The target is a phage associated protein from Neisseriaceae, and the chain used here may be one domain of it: MSGLIRVYVVQSLNSGDFLCPYEGDVGFTPYLYRAGFFYNYEEAVETALEEIGQNFHVFGFWADQDKQVN

The starting binder is a nanobody, numbered sequentially from its first residue: QVQLVESGGGLVQAGGSLRLSCAASGFIFIEIAMGWYRQAPGKEREFVAAIEWSGGSTYYADSVKGRFTISRDNAKNTVYLQMNSLKPEDTAVYYCAVTSLFRPTSVKSALYWGQGTQVTVSS

The two are predicted to dock like this:
Amino acid sequence: MSGLIRVYVVQSLNSGDFLCPYEGDVGFTPYLYRAGFFYNYEEAVETALEEIGQNFHVFGFWADQDKQVN
Amino acid sequence: QVQLVESGGGLVQAGGSLRLSCAASGFIFIEIAMGWYRQAPGKEREFVAAIEWSGGSTYYADSVKGRFTISRDNAKNTVYLQMNSLKPEDTAVYYCAVTSLFRPTSVKSALYWGQGTQVTVSS
């Protein structure tokens, strides 16, 4: 399969940091390029509520299926 | 369009070994993990092992540490679970899954599931 896939990044509006993977759990990073991708909007929101509370934003965008994000 | 096909399950005596394979097709390899989960009759699906696709970090449930090994072959889009020293308690349907990197040890993080392969360990 080729084409674009929908991904989501979560930013805390308390700190400006983004959620990222960290040692098999959730961490924070000030760098957008280190932000982790969620592939399900509902998971992104649920995780944001658990880690941040109400003050967050979820950014959705299209990513290339073959693109490496490291 | 993601498809996961498990193979390698079967019947084995306690103390024996099996190697499960999961071939993935139709999905992108951006920041994901792949893993194995299992469900015994009458129980909830539980985490077994996971591997981050790019970084190679591995995670194991306490009940399988030292006995099971997860590995991957990125060229073949395949993940493997080597199961040694099998016990009757390992009897379950084993599912391959793709997860986000966030909580690869959580059943809730799974994005795509395979159909499962039966592993039966007789005493």
């Amino acid at each position: 399969m080729s084409g674009l896939i929908r991904v989501y990044v979560v930013q805390s509006l308390n700190s400006g940091d983004f959620l990222c993977p960290y040692e098999g759990d959730v961490g924070f990073t000030p760098y957008l390029y280190r932000a982790g991708f969620f592939y399900n909007y509902e998971e992104a929101v649920e995780t944001a509520l658990e880690e941040i509370g109400q003050n967050f934003h979820v950014f959705g965008f299209w990513a290339d299926q073959d693109k490496q994000v490291n | 369009q993601v498809q996961l096909v498990e193979s390698g399950g079967g019947l084995v005596q306690a103390g024996g070994s099996l190697r499960l394979s999961c071939a993935a097709s139709g999905f992108i390899f951006i920041e994901i993990a792949m893993g194995w989960y299992r469900q015994a009759p009458g129980k909830e699906r539980e985490f077994v092992a996971a591997i981050e696709w790019s970084g190679g970090s591995t995670y194991y449930a306490d009940s399988v540490k030292g006995r099971f090994t997860i590995s991957r072959d990125n060229a073949k889009n395949t993940v493997y679970l080597q199961m040694n020293s099998l016990k009757p308690e390992d009897t379950a349907v084993y599912y391959c899954a793709v997860t986000s990197l966030f909580r690869p040890t959580s059943v809730k993080s799974a994005l795509y599931w395979g159909q499962g392969t039966q592993v039966t360990v007789s005493s």

Every structure here is a computer model, and every verdict on binding comes from a structure prediction model's scoring of the interface, not from an experiment.

In CDR3 of the starting nanobody, the replacement is Phe102Trp. How does the mutant compare with its parent?

Prediction: It is disfavored by the calculation. Phe102 packs against a largely nonpolar patch of the target: Leu19, Cys20, Pro21, Val26, Gly36, Phe37 and Phe38. With Trp, the model settles on no reliable placement, so no new contacts can be read. Trp is also aromatic but larger, and the extra bulk may be hard to fit. The starting design remains the current lead.

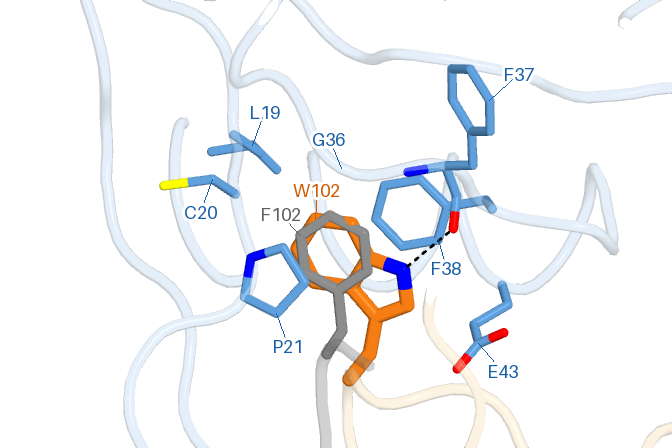
Phe102Trp, with the old side chain in gray, the new one in orange and target residues Leu19, Cys20, Pro21, Gly36, Phe37, Phe38 and Glu43 in blue. The close-ups each come from a single predicted structure, whose polar contacts are dashed; a bond that most other predictions lack is treated as absent in the text.

Tyr59 lies in CDR2. What does Tyr59Phe, which removes only a hydroxyl group, do to the current lead?

Prediction: The calculation favors neither version; the two are expected to bind about equally well. Tyr59 packs on the target's Gly24, and Phe59 does the same, so the aromatic ring is probably enough for this contact. Elsewhere, the binder's Phe29 picks up packing on target Ile5 while Ile30 loses its packing on Gln65. The lead is unchanged.

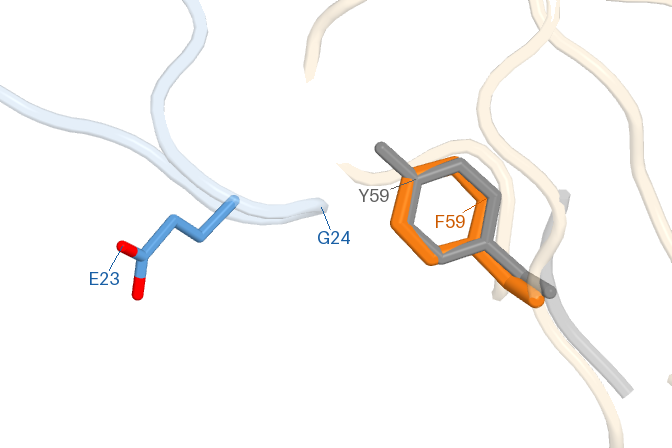
Tyr59Phe beside target residues Glu23 and Gly24.

Three neighbors in CDR3 change at once: Phe102Ile + Arg103Glu + Pro104Tyr. Is this mutant stronger or weaker than the current lead?

Prediction: It is expected to be a weaker binder. Before the change, Phe102 fills the nonpolar patch, Arg103 packs on the target's Val26 and forms a salt bridge with its Glu50, and Pro104 packs on Gly24. Afterwards none of the three has a dependable position. Glu103 would bring a negative charge towards the negative Glu50, a likely source of repulsion, but the trial cannot divide the blame. The lead stays.

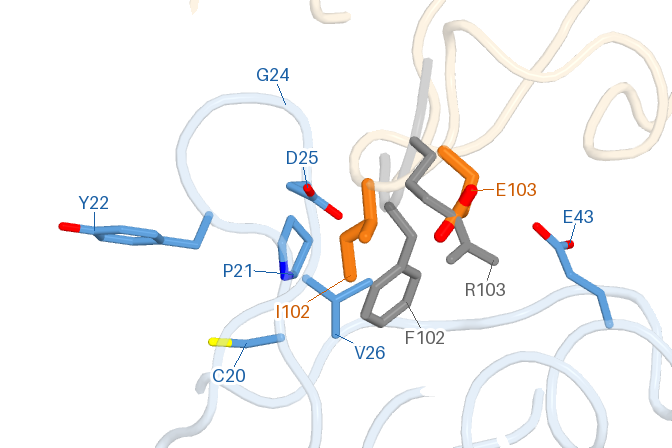
Phe102Ile and Arg103Glu, with the mutant laid onto the earlier design's pose, near target residues Cys20, Pro21, Tyr22, Gly24, Asp25, Val26 and Glu43.

Two arginines go in, one in CDR1 and one in CDR3: Ile32Arg + Ser109Arg. How does the calculation rank the pair?

Prediction: The pair is disfavored. Ile32 packs on the target's Tyr39, while Ser109 only grazes Glu43. Neither arginine is placed with confidence, so an attraction between Arg109 and the acidic Glu43 cannot be assumed. Arg32 is larger than Ile and charged, which may suit the contact with Tyr39 poorly, though the two effects are not separated. The lead stays.

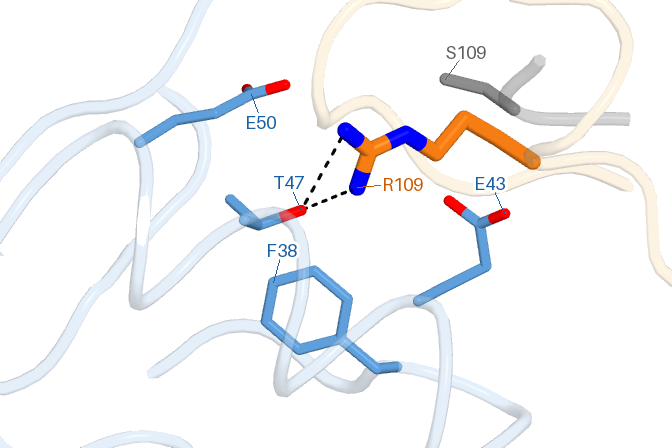
Ser109Arg near target residues Phe38, Glu43, Thr47 and Glu50.

What if CDR1 and CDR3 change together through Ile28Thr + Phe29Tyr + Phe102Arg?

Prediction: This mutant is expected to be a weaker binder. The parent's Ile28 packs on target Gln65, Phe29 lightly meets Gln65 and Gln68, and Phe102 occupies the nonpolar patch. No trustworthy pose emerges for the replacements. A charged Arg is a poor chemical match for that patch, which may contribute, but the CDR1 edits could matter too. The lead stays.

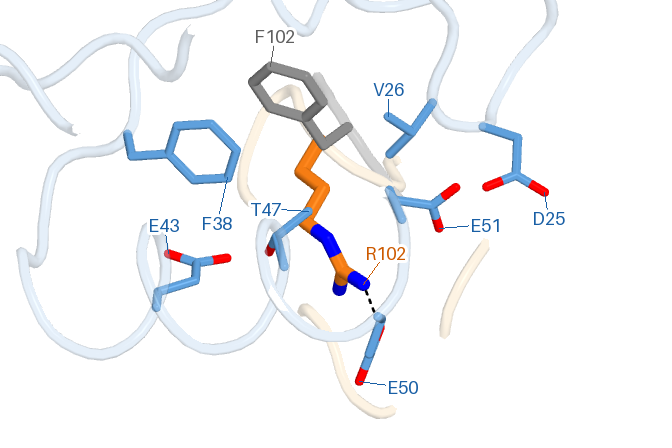
Phe102Arg near target residues Asp25, Val26, Phe38, Glu43, Thr47, Glu50 and Glu51.

Pro104 in CDR3 is replaced on its own, by Pro104Ile. Which version does the calculation prefer?

Prediction: Ile104 is favored, and this mutant becomes the current lead. Both residues pack on the target's Gly24, but Ile104 adds a backbone-to-backbone hydrogen bond with it. Proline's backbone is more restricted in hydrogen bonding, which may be why the change helps. Nearby, Tyr59 now also packs on Glu23, and Arg103 gains its own backbone-to-backbone bond with Gly24.

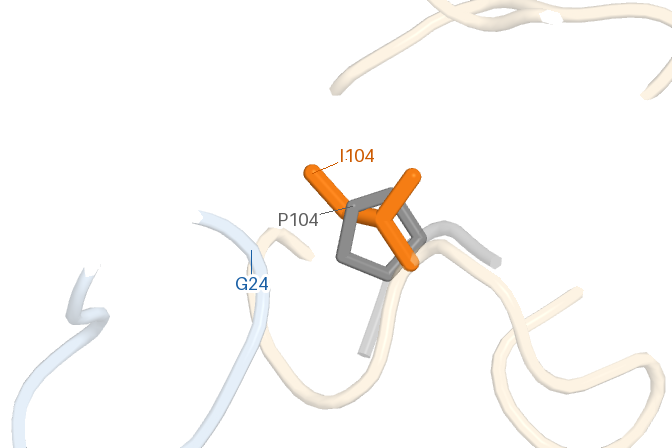
Pro104Ile beside target residue Gly24.

Starting from the Ile104 lead, CDR1 and CDR2 each receive a replacement: Ile32Trp + Tyr59Asn. Where does the mutant rank?

Prediction: It is disfavored by the calculation. In this lead Ile32 makes only slight contact with target Tyr39, whereas Tyr59 packs on Glu23 and Gly24 and hydrogen-bonds to the backbone of Gly24. Neither new residue has a reliable position. Trp may be too large at 32, and Asn lacks the ring that Tyr and Phe offer at 59; the trial does not say which matters more. The lead stays.

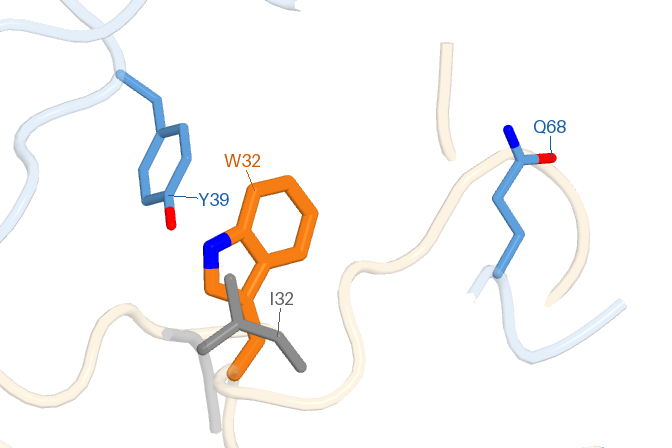
Ile32Trp near target residues Tyr39 and Gln68.

Two replacements that keep the general character of the side chain are joined, one in CDR1 and one in CDR3: Phe27Leu + Lys108Arg. Do they shift the prediction?

Prediction: Hardly; the mutant is expected to bind about as well as the current lead. Phe27 gives up packing on target Gln65, and Leu27 makes only light contact with Gln68 and Val69. Lys108, which skims Glu43, becomes an Arg in a salt bridge with Glu46, and Ile28 gains packing on Gln65. These losses and gains may offset one another. The lead stays.

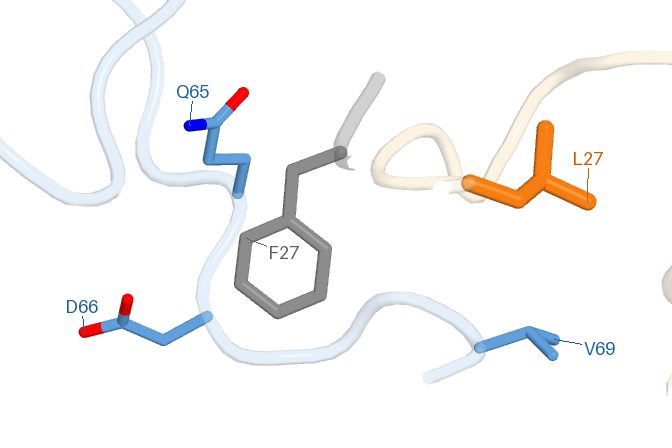
Phe27Leu near target residues Gln65, Asp66 and Val69.

The next mutant carries one replacement in CDR1 and two in CDR3: Phe29Leu + Arg103His + Ser109Tyr. What is the verdict?

Prediction: It is strongly favored by the calculation, and all three replacements join Ile104 in the current lead. Leu29 packs on target Ile5 and Tyr39, where Phe29 had only light contacts with Gln65 and Val69. His103 gives up the salt bridge with Glu50 and the backbone bond with Gly24, but it packs on and hydrogen-bonds to both Glu43 and Thr47. Tyr109 packs on Glu43 and Glu46 and hydrogen-bonds to Glu46, where Ser109 barely reached Glu43. Tyr's larger, partly polar side chain may help here, but the gain belongs to the trio.

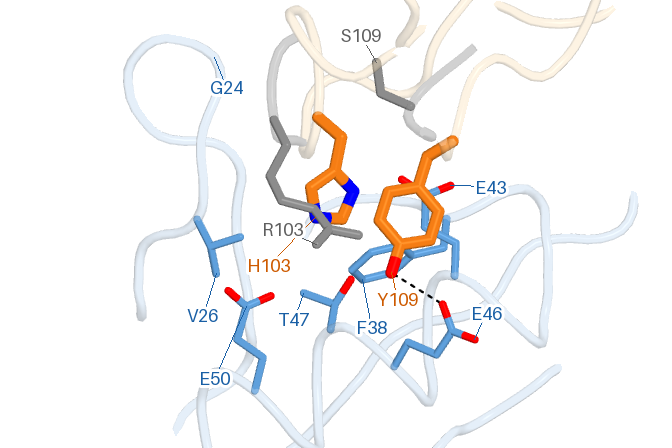
Arg103His and Ser109Tyr near target residues Gly24, Val26, Phe38, Glu43, Glu46, Thr47 and Glu50.

Tyr112 sits near the end of CDR3. What does Tyr112Gln do?

Prediction: It makes no real difference; the mutant and the current lead are expected to be equally strong binders. Neither Tyr112 nor Gln112 has a lasting contact with the target, which fits the result. Phe27 does regain packing on Gln65. The lead keeps Tyr112.

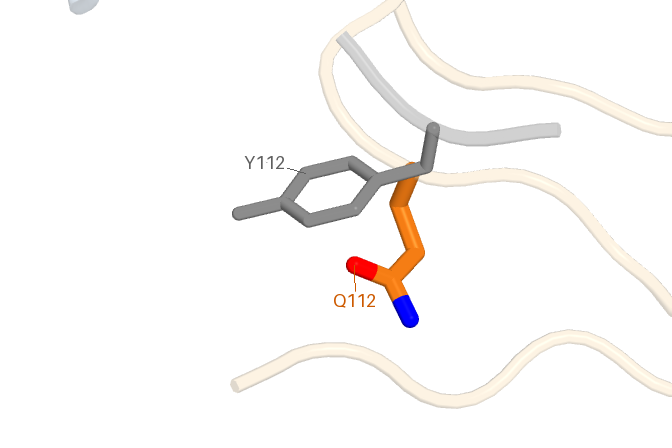
Tyr112Gln, with no target residue close enough to be drawn.

A charge enters CDR1 while two CDR3 side chains shrink: Ile30Arg + Ser100Gly + Tyr109Ser. Stronger or weaker?

Prediction: Weaker, by the calculation's estimate. Arg30 does gain packing and a salt bridge with the target's Asp66, where Ile30 only brushed Tyr39 and Lys67. But Gly100 loses Ser100's hydrogen bond to Glu43, and Ser109 loses Tyr109's packing, keeping just a hydrogen bond to Glu43. His103 also swaps its contacts with Glu43 and its bond to Thr47 for bonds with Gly24 and Asp25. One new salt bridge apparently does not cover the combined losses. The lead stays.

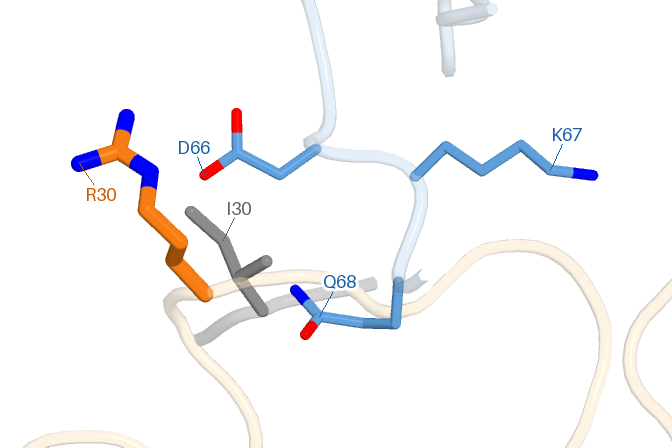
Ile30Arg near target residues Asp66, Lys67 and Gln68.

How does the current lead respond to a CDR3 pair, Ser100Pro + Phe102Trp?

Prediction: The pair is strongly disfavored. Ser100's hydrogen bond to target Glu43 and Phe102's broad packing on the nonpolar patch are both at stake, and neither replacement is confidently placed. Trp's size may again be a problem at 102, but Pro100 changes at the same time. The lead stays.

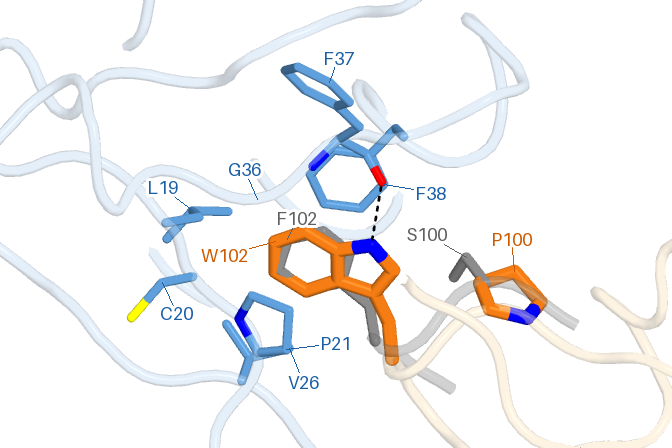
Phe102Trp and Ser100Pro near target residues Leu19, Cys20, Pro21, Val26, Gly36, Phe37 and Phe38.

Position 104 is revisited with a small polar residue, Ile104Ser. Does the ranking move?

Prediction: Not noticeably; the calculation favors neither residue. Ile104 packs on the target's Gly24, while Ser104 barely meets it. The side chain's packing may therefore count for little here. The lead keeps Ile104.

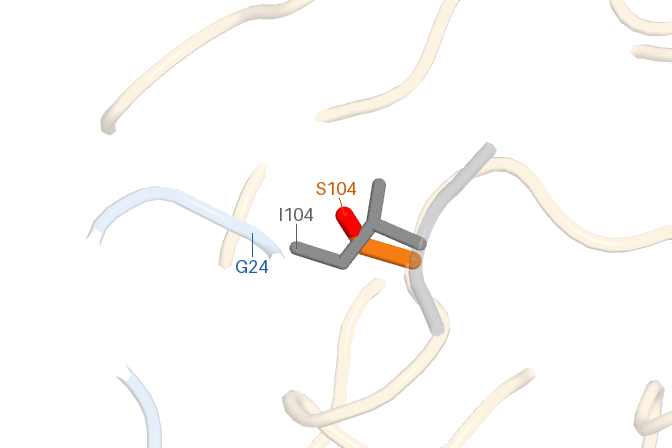
Ile104Ser beside target residue Gly24.

Leu29Ser + Tyr109Ser places a small polar side chain in CDR1 and another in CDR3. What follows?

Prediction: The mutant is expected to be a weaker binder. Leu29's packing on target Ile5 and Tyr39 gives way to a faint touch on Gln65, and Tyr109's contacts with Glu43 and Glu46 shrink to a faint touch on Glu43. Ser100 and His103 also lose their contacts with Glu43, although His103 gains a backbone bond with Gly24 and packing on Val26. Smaller side chains probably cover less of the target, but the two edits are not separated. The lead stays.

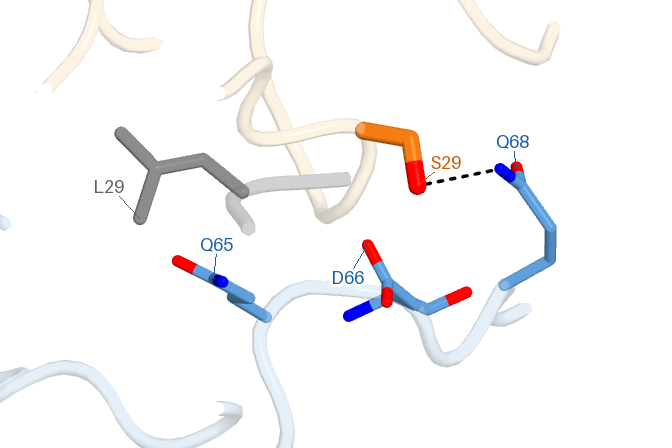
Leu29Ser, with the old binder laid onto the new pose, near target residues Gln65, Asp66 and Gln68.

Three nonpolar residues are exchanged for other nonpolar ones, in CDR1 and CDR3: Ile30Ala + Leu101Ala + Leu111Phe. What does the calculation say?

Prediction: It calls the mutant and the current lead about even. Ala101 still packs on the target's Pro21 and Phe111 on Tyr39, while residue 30 has only light contacts before and after. Tyr59 loses its packing on Glu23 and its bond to the backbone of Gly24, and His103 loses its bond to Thr47, but Phe27 and Leu29 gain packing on Gln65. Keeping nonpolar character may be sufficient at these positions. The lead stays.

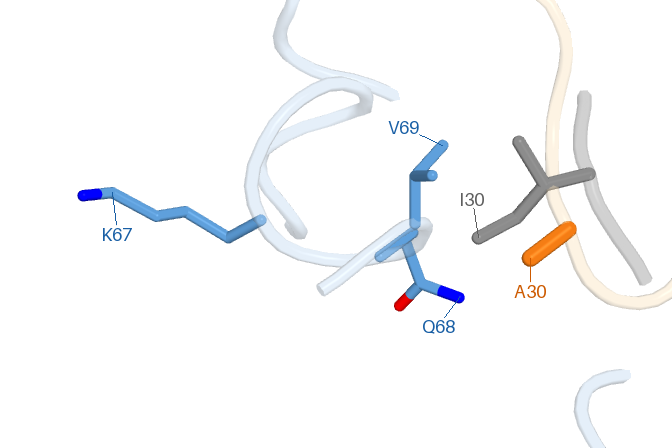
Ile30Ala near target residues Lys67, Gln68 and Val69.

Consider Ser54Asn in CDR2 together with Phe102Trp + Leu111Ile in CDR3. How does this mutant fare?

Prediction: It is strongly disfavored, even though Trp102 now has a readable position. It keeps all of Phe102's target contacts and adds packing on Glu43 and a hydrogen bond to the backbone of Phe37. Ile111 still packs on Tyr39, and residue 54 has no steady contact either way. The whole pose shifts, however, perhaps to accommodate the larger Trp. Tyr59 and His103 lose the same contacts as in the previous, evenly ranked mutant, so those losses alone do not explain the drop. The lead stays.

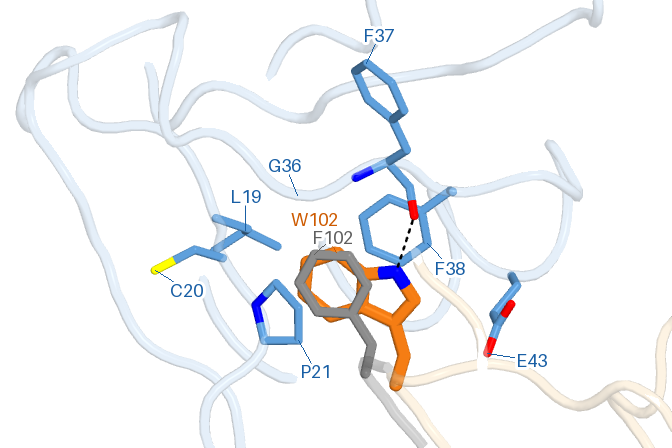
Phe102Trp near target residues Leu19, Cys20, Pro21, Gly36, Phe37, Phe38 and Glu43.

Two neighbors late in CDR3 become polar: Leu111Ser + Tyr112Gln. Where does the mutant land?

Prediction: It is favored by the calculation, and both replacements enter the current lead. Since Tyr112Gln alone made no difference, the gain probably depends on Leu111Ser, alone or in combination. The contacts do not fully explain it: Ser111 loses Leu111's packing on target Tyr39, and Tyr109 loses its packing on Glu46, while Phe27 gains packing on Met1 and Ser2.

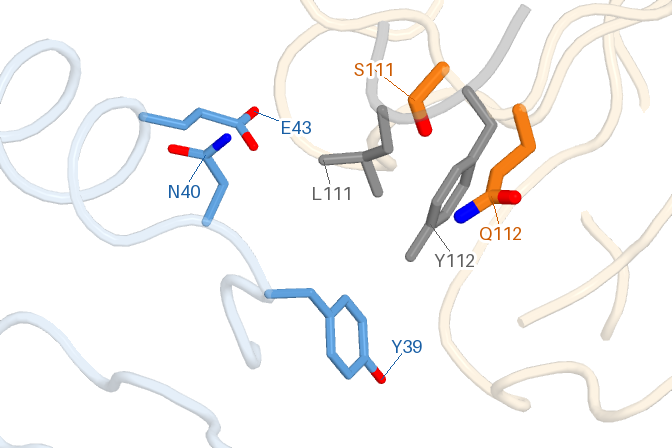
Leu111Ser and Tyr112Gln near target residues Tyr39, Asn40 and Glu43.

Two CDR3 residues that face the target's acidic helix are replaced together, His103Tyr + Tyr109Glu. What is the outcome?

Prediction: The mutant is expected to be a much weaker binder. His103 packs on and hydrogen-bonds to Glu43 and Thr47; Tyr109 packs on Glu43 and hydrogen-bonds to Glu46. Neither replacement is reliably placed. Glu109 would put a negative charge near two others, so repulsion is a plausible cause, though Tyr103 may contribute. The lead stands.

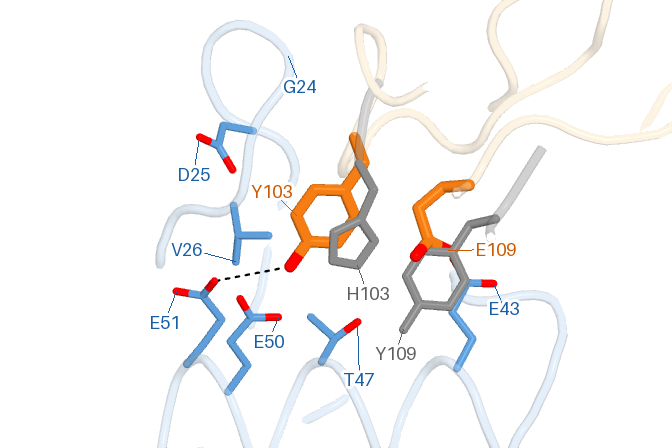
His103Tyr and Tyr109Glu near target residues Gly24, Asp25, Val26, Glu43, Thr47, Glu50 and Glu51.

The overall best is therefore the lead carrying Phe29Leu + Arg103His + Pro104Ile + Ser109Tyr + Leu111Ser + Tyr112Gln, strongly favored over the starting nanobody by the calculation: QVQLVESGGGLVQAGGSLRLSCAASGFILIEIAMGWYRQAPGKEREFVAAIEWSGGSTYYADSVKGRFTISRDNAKNTVYLQMNSLKPEDTAVYYCAVTSLFHITSVKYASQWGQGTQVTVSS

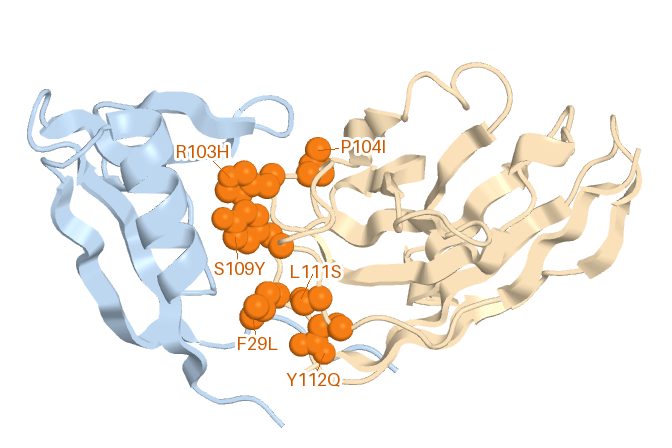
The whole final complex, with the target in pale blue, the binder in pale orange and the side chains that differ from the start as orange spheres.

What does this target want from a binder? The predictions favor an aromatic anchor of the right size: Phe102 against the nonpolar patch from Leu19 to Phe38. Trp is disfavored there even alone; Ile and Arg also appear only in weaker mutants, though with other edits. Facing Glu43, Glu46 and Thr47, the predictions favor side chains that can both pack and hydrogen-bond, namely His103 and Tyr109, with Ser100 bonding to Glu43. Acidic residues are best avoided here: Glu103 and Glu109 both occur in disfavored combinations.

Near Gly24, an aromatic ring at 59 appears useful, and Ile104 is preferred to Pro, with Ser about as good as Ile. In CDR1, Leu29 and Ile32 suit the nonpolar and aromatic contacts with Ile5 and Tyr39; larger residues at 32 and Ser at 29 appear only in weaker combinations. Other positions look more forgiving: Ala at 30 and 101, Leu at 27 and Arg at 108 were tolerated in the combinations tried. Ser111 with Gln112 is favored for reasons the contacts leave open. A new contact, even a salt bridge, is no guarantee of a better prediction if the rest of the interface has to give way.